The target is a halobacterial output domain-containing protein from Halobacteria.

Target sequence: MNAPAPTRTHDPISVRVVTAVAEAAGTDPIDLEPPLYHSVDPEALDRLLCTGLDGQIRFEYRGYTVTVQGDGTVSVDGVTDTDSQ

Starting antibody Fv, numbered sequentially along each chain: VH: QVQLQESGPGLVKPSETLSLTCTVSGGSIKTLNYDWGWIRQPPGKGLEWIGSIGIIVRLNYNPSLKSRVTISVDTSKNQFSLKMNSMTAADTAVYYCARANYVYDLTNPYHHYEYFDYWGQGTLVTVSS VL: QSALTQPPSVSGAPGQRVAISCTGSSANIDTRTGFHWYQQLPRTAPKLLIYGNSERPSGVPDRFSGSQSGTSASLVITGLQPEDEADYFCQSYDPILRVTVFGTGTKVTVL

Predicted starting complex, target first:
Amino acid sequence: MNAPAPTRTHDPISVRVVTAVAEAAGTDPIDLEPPLYHSVDPEALDRLLCTGLDGQIRFEYRGYTVTVQGDGTVSVDGVTDTDSQ
Amino acid sequence: QVQLQESGPGLVKPSETLSLTCTVSGGSIKTLNYDWGWIRQPPGKGLEWIGSIGIIVRLNYNPSLKSRVTISVDTSKNQFSLKMNSMTAADTAVYYCARANYVYDLTNPYHHYEYFDYWGQGTLVTVSS
Amino acid sequence: QSALTQPPSVSGAPGQRVAISCTGSSANIDTRTGFHWYQQLPRTAPKLLIYGNSERPSGVPDRFSGSQSGTSASLVITGLQPEDEADYFCQSYDPILRVTVFGTGTKVTVL
Repeated sequence: MNAPAPTRTHDPISVRVVTAVAEAAGTDPIDLEPPLYHSVDPEALDRLLCTGLDGQIRFEYRGYTVTVQGDGTVSVDGVTDTDSQ
Repeated sequence: QVQLQESGPGLVKPSETLSLTCTVSGGSIKTLNYDWGWIRQPPGKGLEWIGSIGIIVRLNYNPSLKSRVTISVDTSKNQFSLKMNSMTAADTAVYYCARANYVYDLTNPYHHYEYFDYWGQGTLVTVSS
Repeated sequence: QSALTQPPSVSGAPGQRVAISCTGSSANIDTRTGFHWYQQLPRTAPKLLIYGNSERPSGVPDRFSGSQSGTSASLVITGLQPEDEADYFCQSYDPILRVTVFGTGTKVTVL
């Protein structure tokens, strides 16, 4: 039985998106290019998804398809972020 | 132990561009944990937020200044910068750089705020007219 | 537009209690936003004093306290000391205009 890795469960959705994309890309999040704010409005993303809307939001970032569920679950090219709760 | 220090010219001619740099020591700007902001204070007056950058994640400007402000980072030098075009006498102020905590509340999406826990000493920029 | 109004000055004798109000002029800054407070000693940079309405950073004495009610916030200084003579600024956020807003400032004079 594997111990779960330490996670930042209080991070904004915008931060969780960059972290998930960086993991998929095999790079440090702070080295991502272009910045997230070139592809999506991070404040709008963080606020919209906190309302608990049923459904999902899908957008392209750095060549990846990012999907964010109404419960805040983040996936990148279909791989779910295991740190999301 | 984090310290911020503004650098740049103290005198700018009207219509020219202000360029300031904030050097961060005792901590890394290469982090998702903090935002980095610019705030100004005209002599004898209050504080005005110019803008903040959360490296790679977010970039926000005061709407009243947005058309002439650019904030950028140079992670290799552990610095962030302010450029402000078309300076006038009204832009004479002490300019501060500051580190911000960005707080996000999943239970209340409007309880979403930024506060500045470390400030540089400030640098006076005078626009000669 | 978005503004946070504070009294221009307040004063008290050493040991007394003073209170500083901070009131939003816009409905956008209401119960949904946090209020923060800064102390600015003469000829120095602002220093964070209170964040999230009532939280004190490490090193800030407990004689400083903050609260919020509706579109207003209050900073209270008890046991007023000569070194408390400074300018005090509140700060909040307008989520509609997406602007960080500082208050007009209050000069505290220790008599």

All structures and outcomes here come from computer predictions, not from measurements.

Q: Light P95, in CDR-L3, hydrogen-bonds through its backbone to target R47. What does the mutation P95S do?

A: It gives a better predicted binder and becomes the baseline. Serine only grazes R47, but heavy I55 now meets target I30, and heavy R58 hydrogen-bonds to target S14. Removing proline's rigid ring may let the antibody settle more favorably.

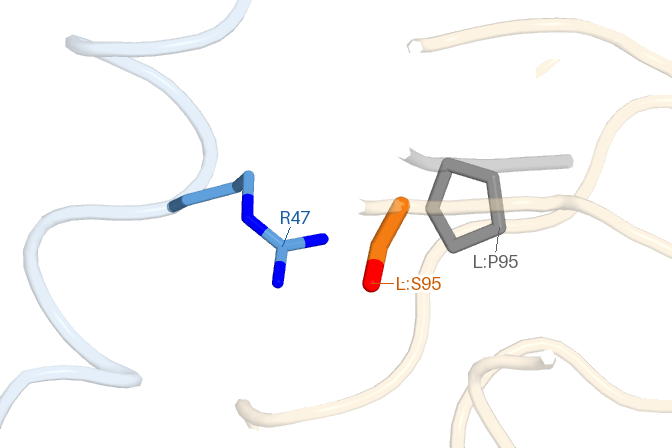
Light P95S beside target R47, with the old side chain gray, the new one orange and target residues blue. Here and below, any dashes link polar atoms that lie close in one sampled model; some don't hold up in repeat predictions, and the text doesn't count them.

Q: Heavy Y34, in CDR-H1, has no lasting contact with the target. How does Y34R fare?

A: Predicted binding is essentially unchanged, and the baseline stays. Arginine finds no lasting partner either.

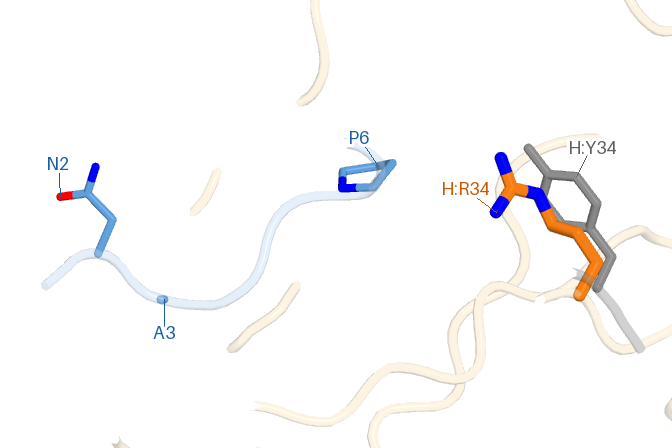
Heavy Y34R with target N2, A3 and P6.

Q: Heavy I56, in CDR-H2, rests against target V18, I30, L32 and P35 and shares a backbone hydrogen bond with L36. What happens with I56K?

A: This candidate is a better predicted binder and is carried forward. The pose shifts, and heavy Y102 loses a hydrogen bond to target D46. Lysine keeps the L36 bond, lies along target I30, D31 and L32, hydrogen-bonds to the L32 backbone and forms a salt bridge with E33. It probably suits this spot because its hydrocarbon stem covers nonpolar surface while its charged tip reaches an acid.

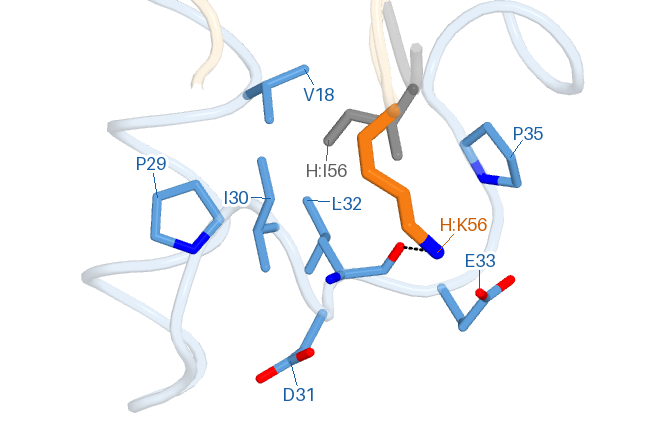
Heavy I56K with target V18, I30, L32, E33 and P35.

Q: Heavy K30, in CDR-H1, touches target I30, while light R32, in CDR-L1, sits near the like-charged target R47. What comes of combining heavy K30T and light R32K?

A: The result is a far poorer predicted binder and is dropped. The complex cannot be modelled reliably. Threonine may be too short to reach I30, and lysine keeps the positive charge near R47, but the two effects cannot be separated.

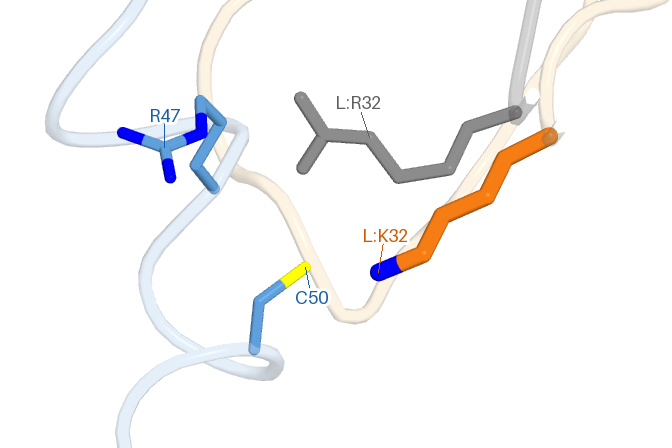
Light R32K laid onto the earlier design's pose, with target R47 and C50.

Q: Heavy L106, in CDR-H3, brushes target T9 and D83. What about L106S?

A: Serine makes a poorer predicted binder, so leucine stays. The new residue has no persistent contact, and the pose moves: heavy K56 trades target D31 for P35, and heavy Y104 trades target P12 for H10. Leucine's nonpolar bulk may help position the loop.

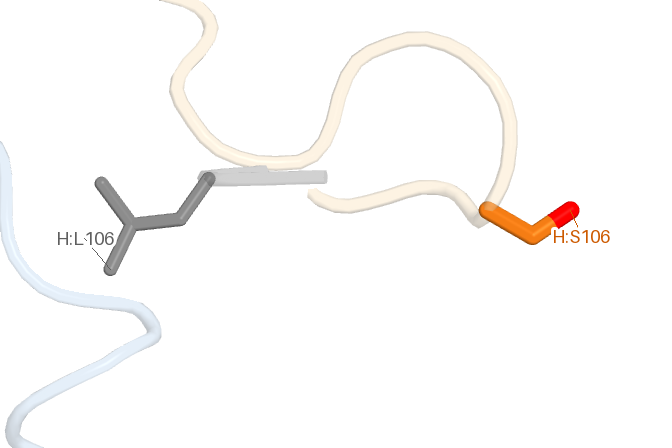
Heavy L106S, with the old binder laid onto the new pose and no target residue close enough to draw.

Q: Heavy L59, in CDR-H2, leans on target Y37. Heavy Y104, in CDR-H3, contacts target D11, P12 and D46 and hydrogen-bonds to the D46 backbone. How do L59I and Y104M perform together?

A: They yield a much poorer predicted binder, and neither is kept. No dependable binding arrangement emerges. Methionine lacks tyrosine's ring and hydroxyl, and isoleucine's different branching could fit Y37 less well, so either mutation may be responsible.

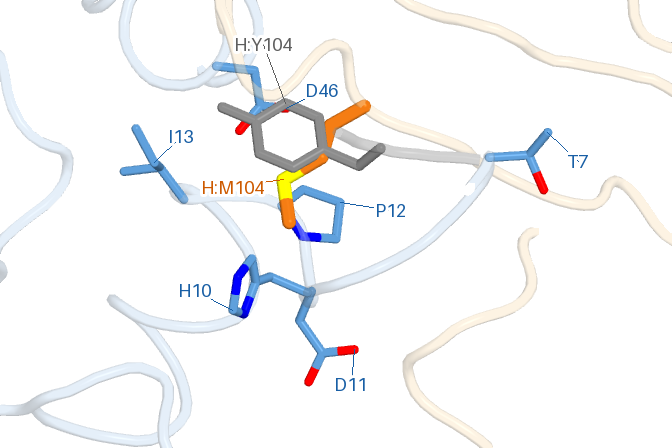
Heavy Y104M laid onto the earlier design's pose, with target D11, P12 and D46.

Q: Heavy V57, in CDR-H2, sits against S14, V15 and V18 on a target helix. What is the effect of V57M?

A: A far poorer predicted binder results, and the baseline stands. The antibody's placement becomes uncertain. Methionine is also nonpolar, so the likely problem is shape: a long, flexible side chain replaces a compact, branched one.

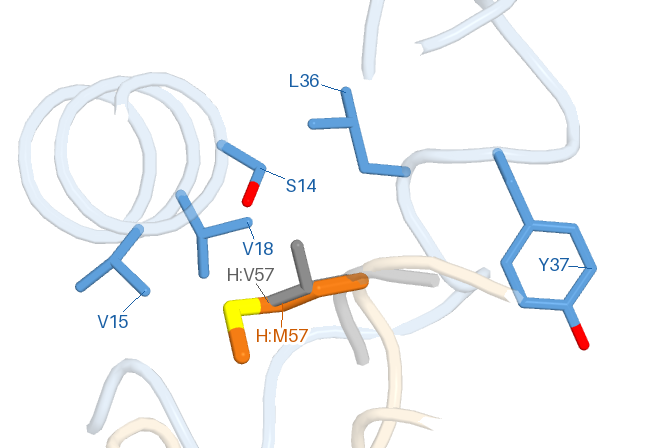
Heavy V57M with target S14, V15 and V18.

Q: Heavy T107, in CDR-H3, makes no consistent target contact. Does T107V change anything?

A: Yes, it is a much poorer predicted binder and is set aside. Valine makes no consistent contact either, but the pose shifts and heavy Y104 leaves target P12. The contacts hardly explain so large a drop, though threonine's hydroxyl may support the loop's shape.

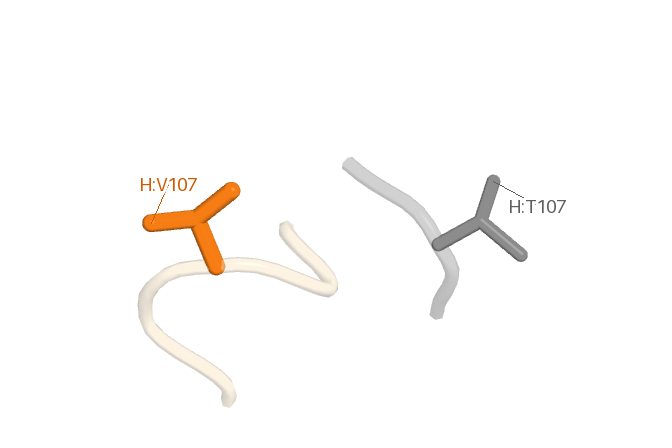
Heavy T107V, with the old binder laid onto the new pose and no target residue within drawing range.

Q: Heavy L106 lightly touches target T9 and D83. How does L106R compare?

A: With arginine, the antibody is a far poorer predicted binder, and the mutation is discarded. The model cannot settle on a pose. Despite the nearby acidic D83, this position seems to prefer a nonpolar side chain.

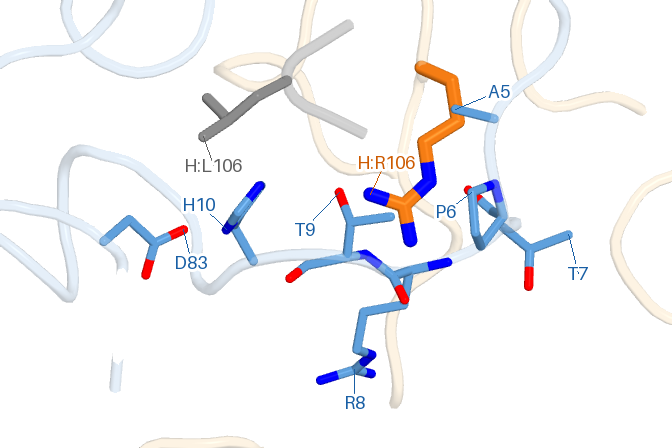
Heavy L106R laid onto the earlier design's pose, with target residues including R8, T9, H10 and D83.

Q: Heavy D105, in CDR-H3, skims target P6 and T7. What does D105E bring?

A: It is a comparable predicted binder, so the baseline remains. Glutamate keeps the charge and merely skims target T9 instead, probably too marginal a contact to matter.

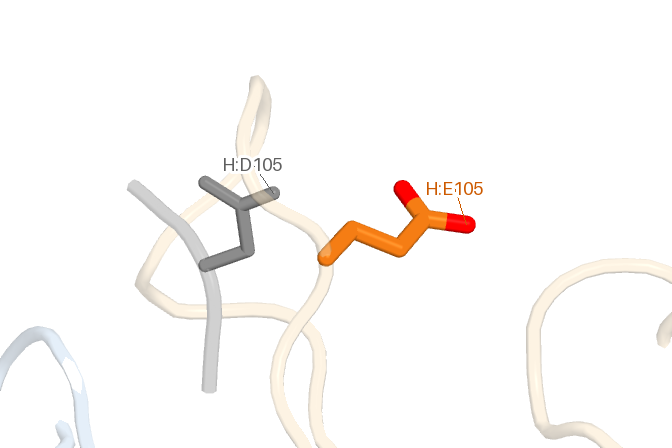
Heavy D105E, with the old binder laid onto the new pose and no target residue near enough to show.

Q: Heavy R58, in CDR-H2, hydrogen-bonds to target S14, rests on P42 and forms a salt bridge with D46. What follows from R58Q?

A: The candidate is a much poorer predicted binder and goes no further. Its modelled complex is unreliable. Glutamine is shorter and neutral, so it may lose both the reach across P42 and the attraction to this acidic surface.

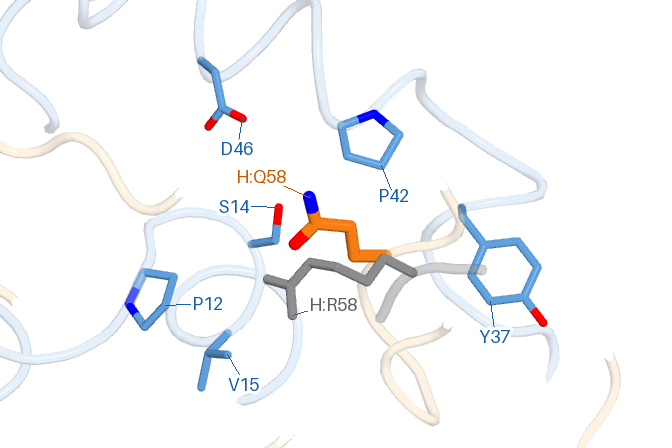
Heavy R58Q with target S14, P42 and D46.

Q: Heavy L106 makes only glancing contact with target T9 and D83. What happens with L106I?

A: Predicted binding is about level, and the baseline is retained. In a shifted pose, isoleucine nestles against target I13, L49 and G72, with no net benefit. Alongside the serine and arginine results, this suggests that nonpolar bulk matters more here than exact shape.

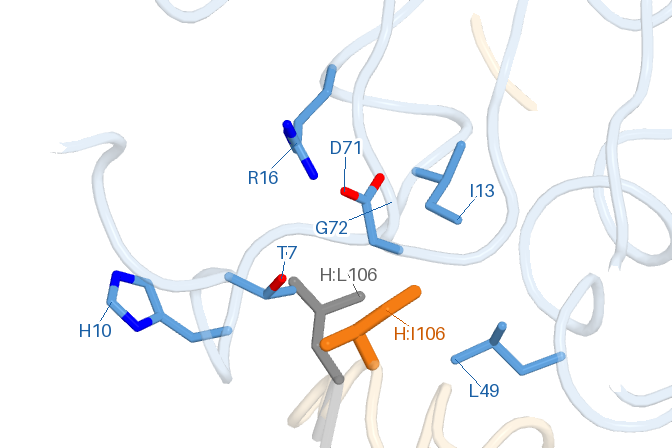
Heavy L106I with target I13, L49 and G72.

Q: Heavy K56 lines target I30, D31 and L32, bonds to the L32 and L36 backbones and pairs with E33. How does K56Q do?

A: It makes a far poorer predicted binder, so lysine stays. In an altered pose, glutamine touches target V18 and hydrogen-bonds to Y61 and the backbones of P29, I30, L32, L36 and Y37. However, the E33 salt bridge disappears, heavy V57 leaves target V18, and heavy R58 loses its contacts with target S14 and P42. The added hydrogen bonds apparently cannot repay the lost charge and displaced neighbors.

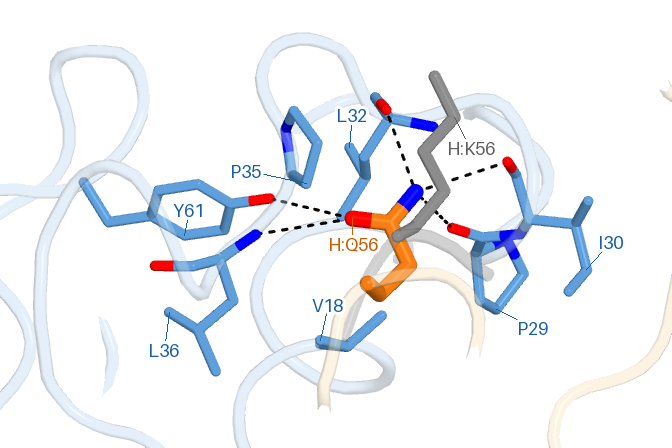
Heavy K56Q with target V18, P29, I30, L32, L36 and Y61.

Q: In CDR-H2, heavy G54 grazes target Y37, and heavy V57 contacts target S14, V15 and V18. What do G54Q and V57I do together?

A: The pair gives a better predicted binder and becomes the baseline. Glutamine only brushes target V15. Isoleucine keeps valine's contacts, extends to target P42 and forms a backbone hydrogen bond with Y37, although heavy R58 gives up its bonds to target S14 and D46. Unlike methionine, isoleucine adds bulk while keeping valine's branching. That may help, but neither mutation is tested alone.

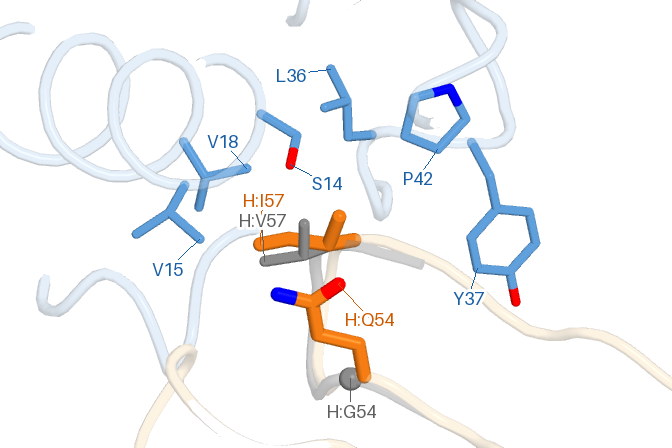
Heavy V57I and G54Q with target S14, V15, V18, Y37 and P42.

Q: Heavy N33, in CDR-H1, just reaches target D11 and V15. What about N33S?

A: It is neither a better nor a poorer predicted binder, and it is not adopted. Serine holds no steady contact, suggesting that asparagine contributes little.

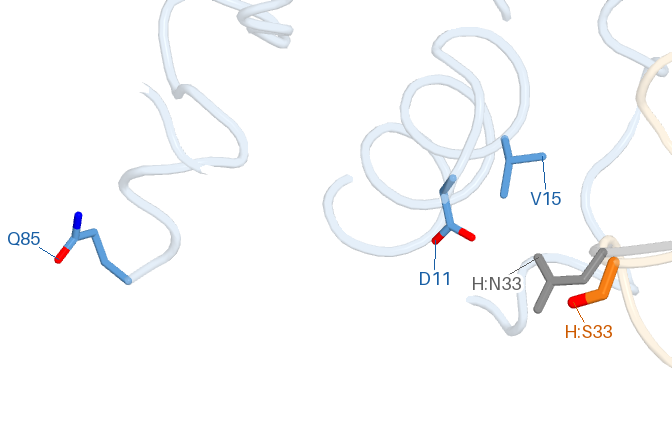
Heavy N33S with target D11, V15 and Q85.

The best design overall carries light P95S and heavy G54Q, I56K and V57I. It is a far better predicted binder than the starting antibody, with a confidently modelled interface.

Final sequence: VH: QVQLQESGPGLVKPSETLSLTCTVSGGSIKTLNYDWGWIRQPPGKGLEWIGSIQIKIRLNYNPSLKSRVTISVDTSKNQFSLKMNSMTAADTAVYYCARANYVYDLTNPYHHYEYFDYWGQGTLVTVSS VL: QSALTQPPSVSGAPGQRVAISCTGSSANIDTRTGFHWYQQLPRTAPKLLIYGNSERPSGVPDRFSGSQSGTSASLVITGLQPEDEADYFCQSYDSILRVTVFGTGTKVTVL

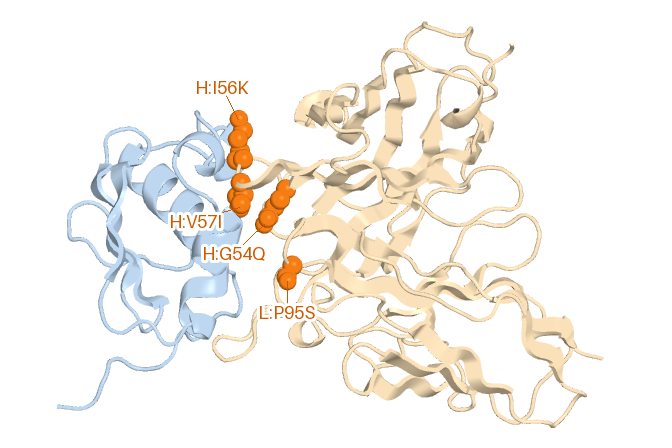
The final complex, with the target pale blue, the binder pale orange and side chains that differ from the start as orange spheres.

Q: What does this target want from a binder?

A: The predictions favor a CDR-H2 that combines nonpolar contact, positive charge and backbone hydrogen bonds to target L36 and Y37. That means lysine at heavy 56 for target E33, a compact branched residue at heavy 57 against the S14–V18 helix, and arginine at heavy 58 over target P42. Heavy L32, I55 and L59 cover target V15 and V18, I30, and Y37, respectively.

In CDR-H3, heavy Y102 and Y104 meet target P12, a nonpolar residue at heavy 106 meets L49, and heavy P109 and H112 meet C50 and D46. In CDR-L3, serine is favored over proline at light 95, while light Y93 and R98 engage the target acids E43 and D41.

The predictions argue against glutamine at heavy 56 or 58, methionine at heavy 57, serine or arginine at heavy 106, and valine at heavy 107. They also disfavor heavy K30T with light R32K, and heavy L59I with Y104M, as pairs. Extra contacts seem to help only when the rest of the interface stays well seated.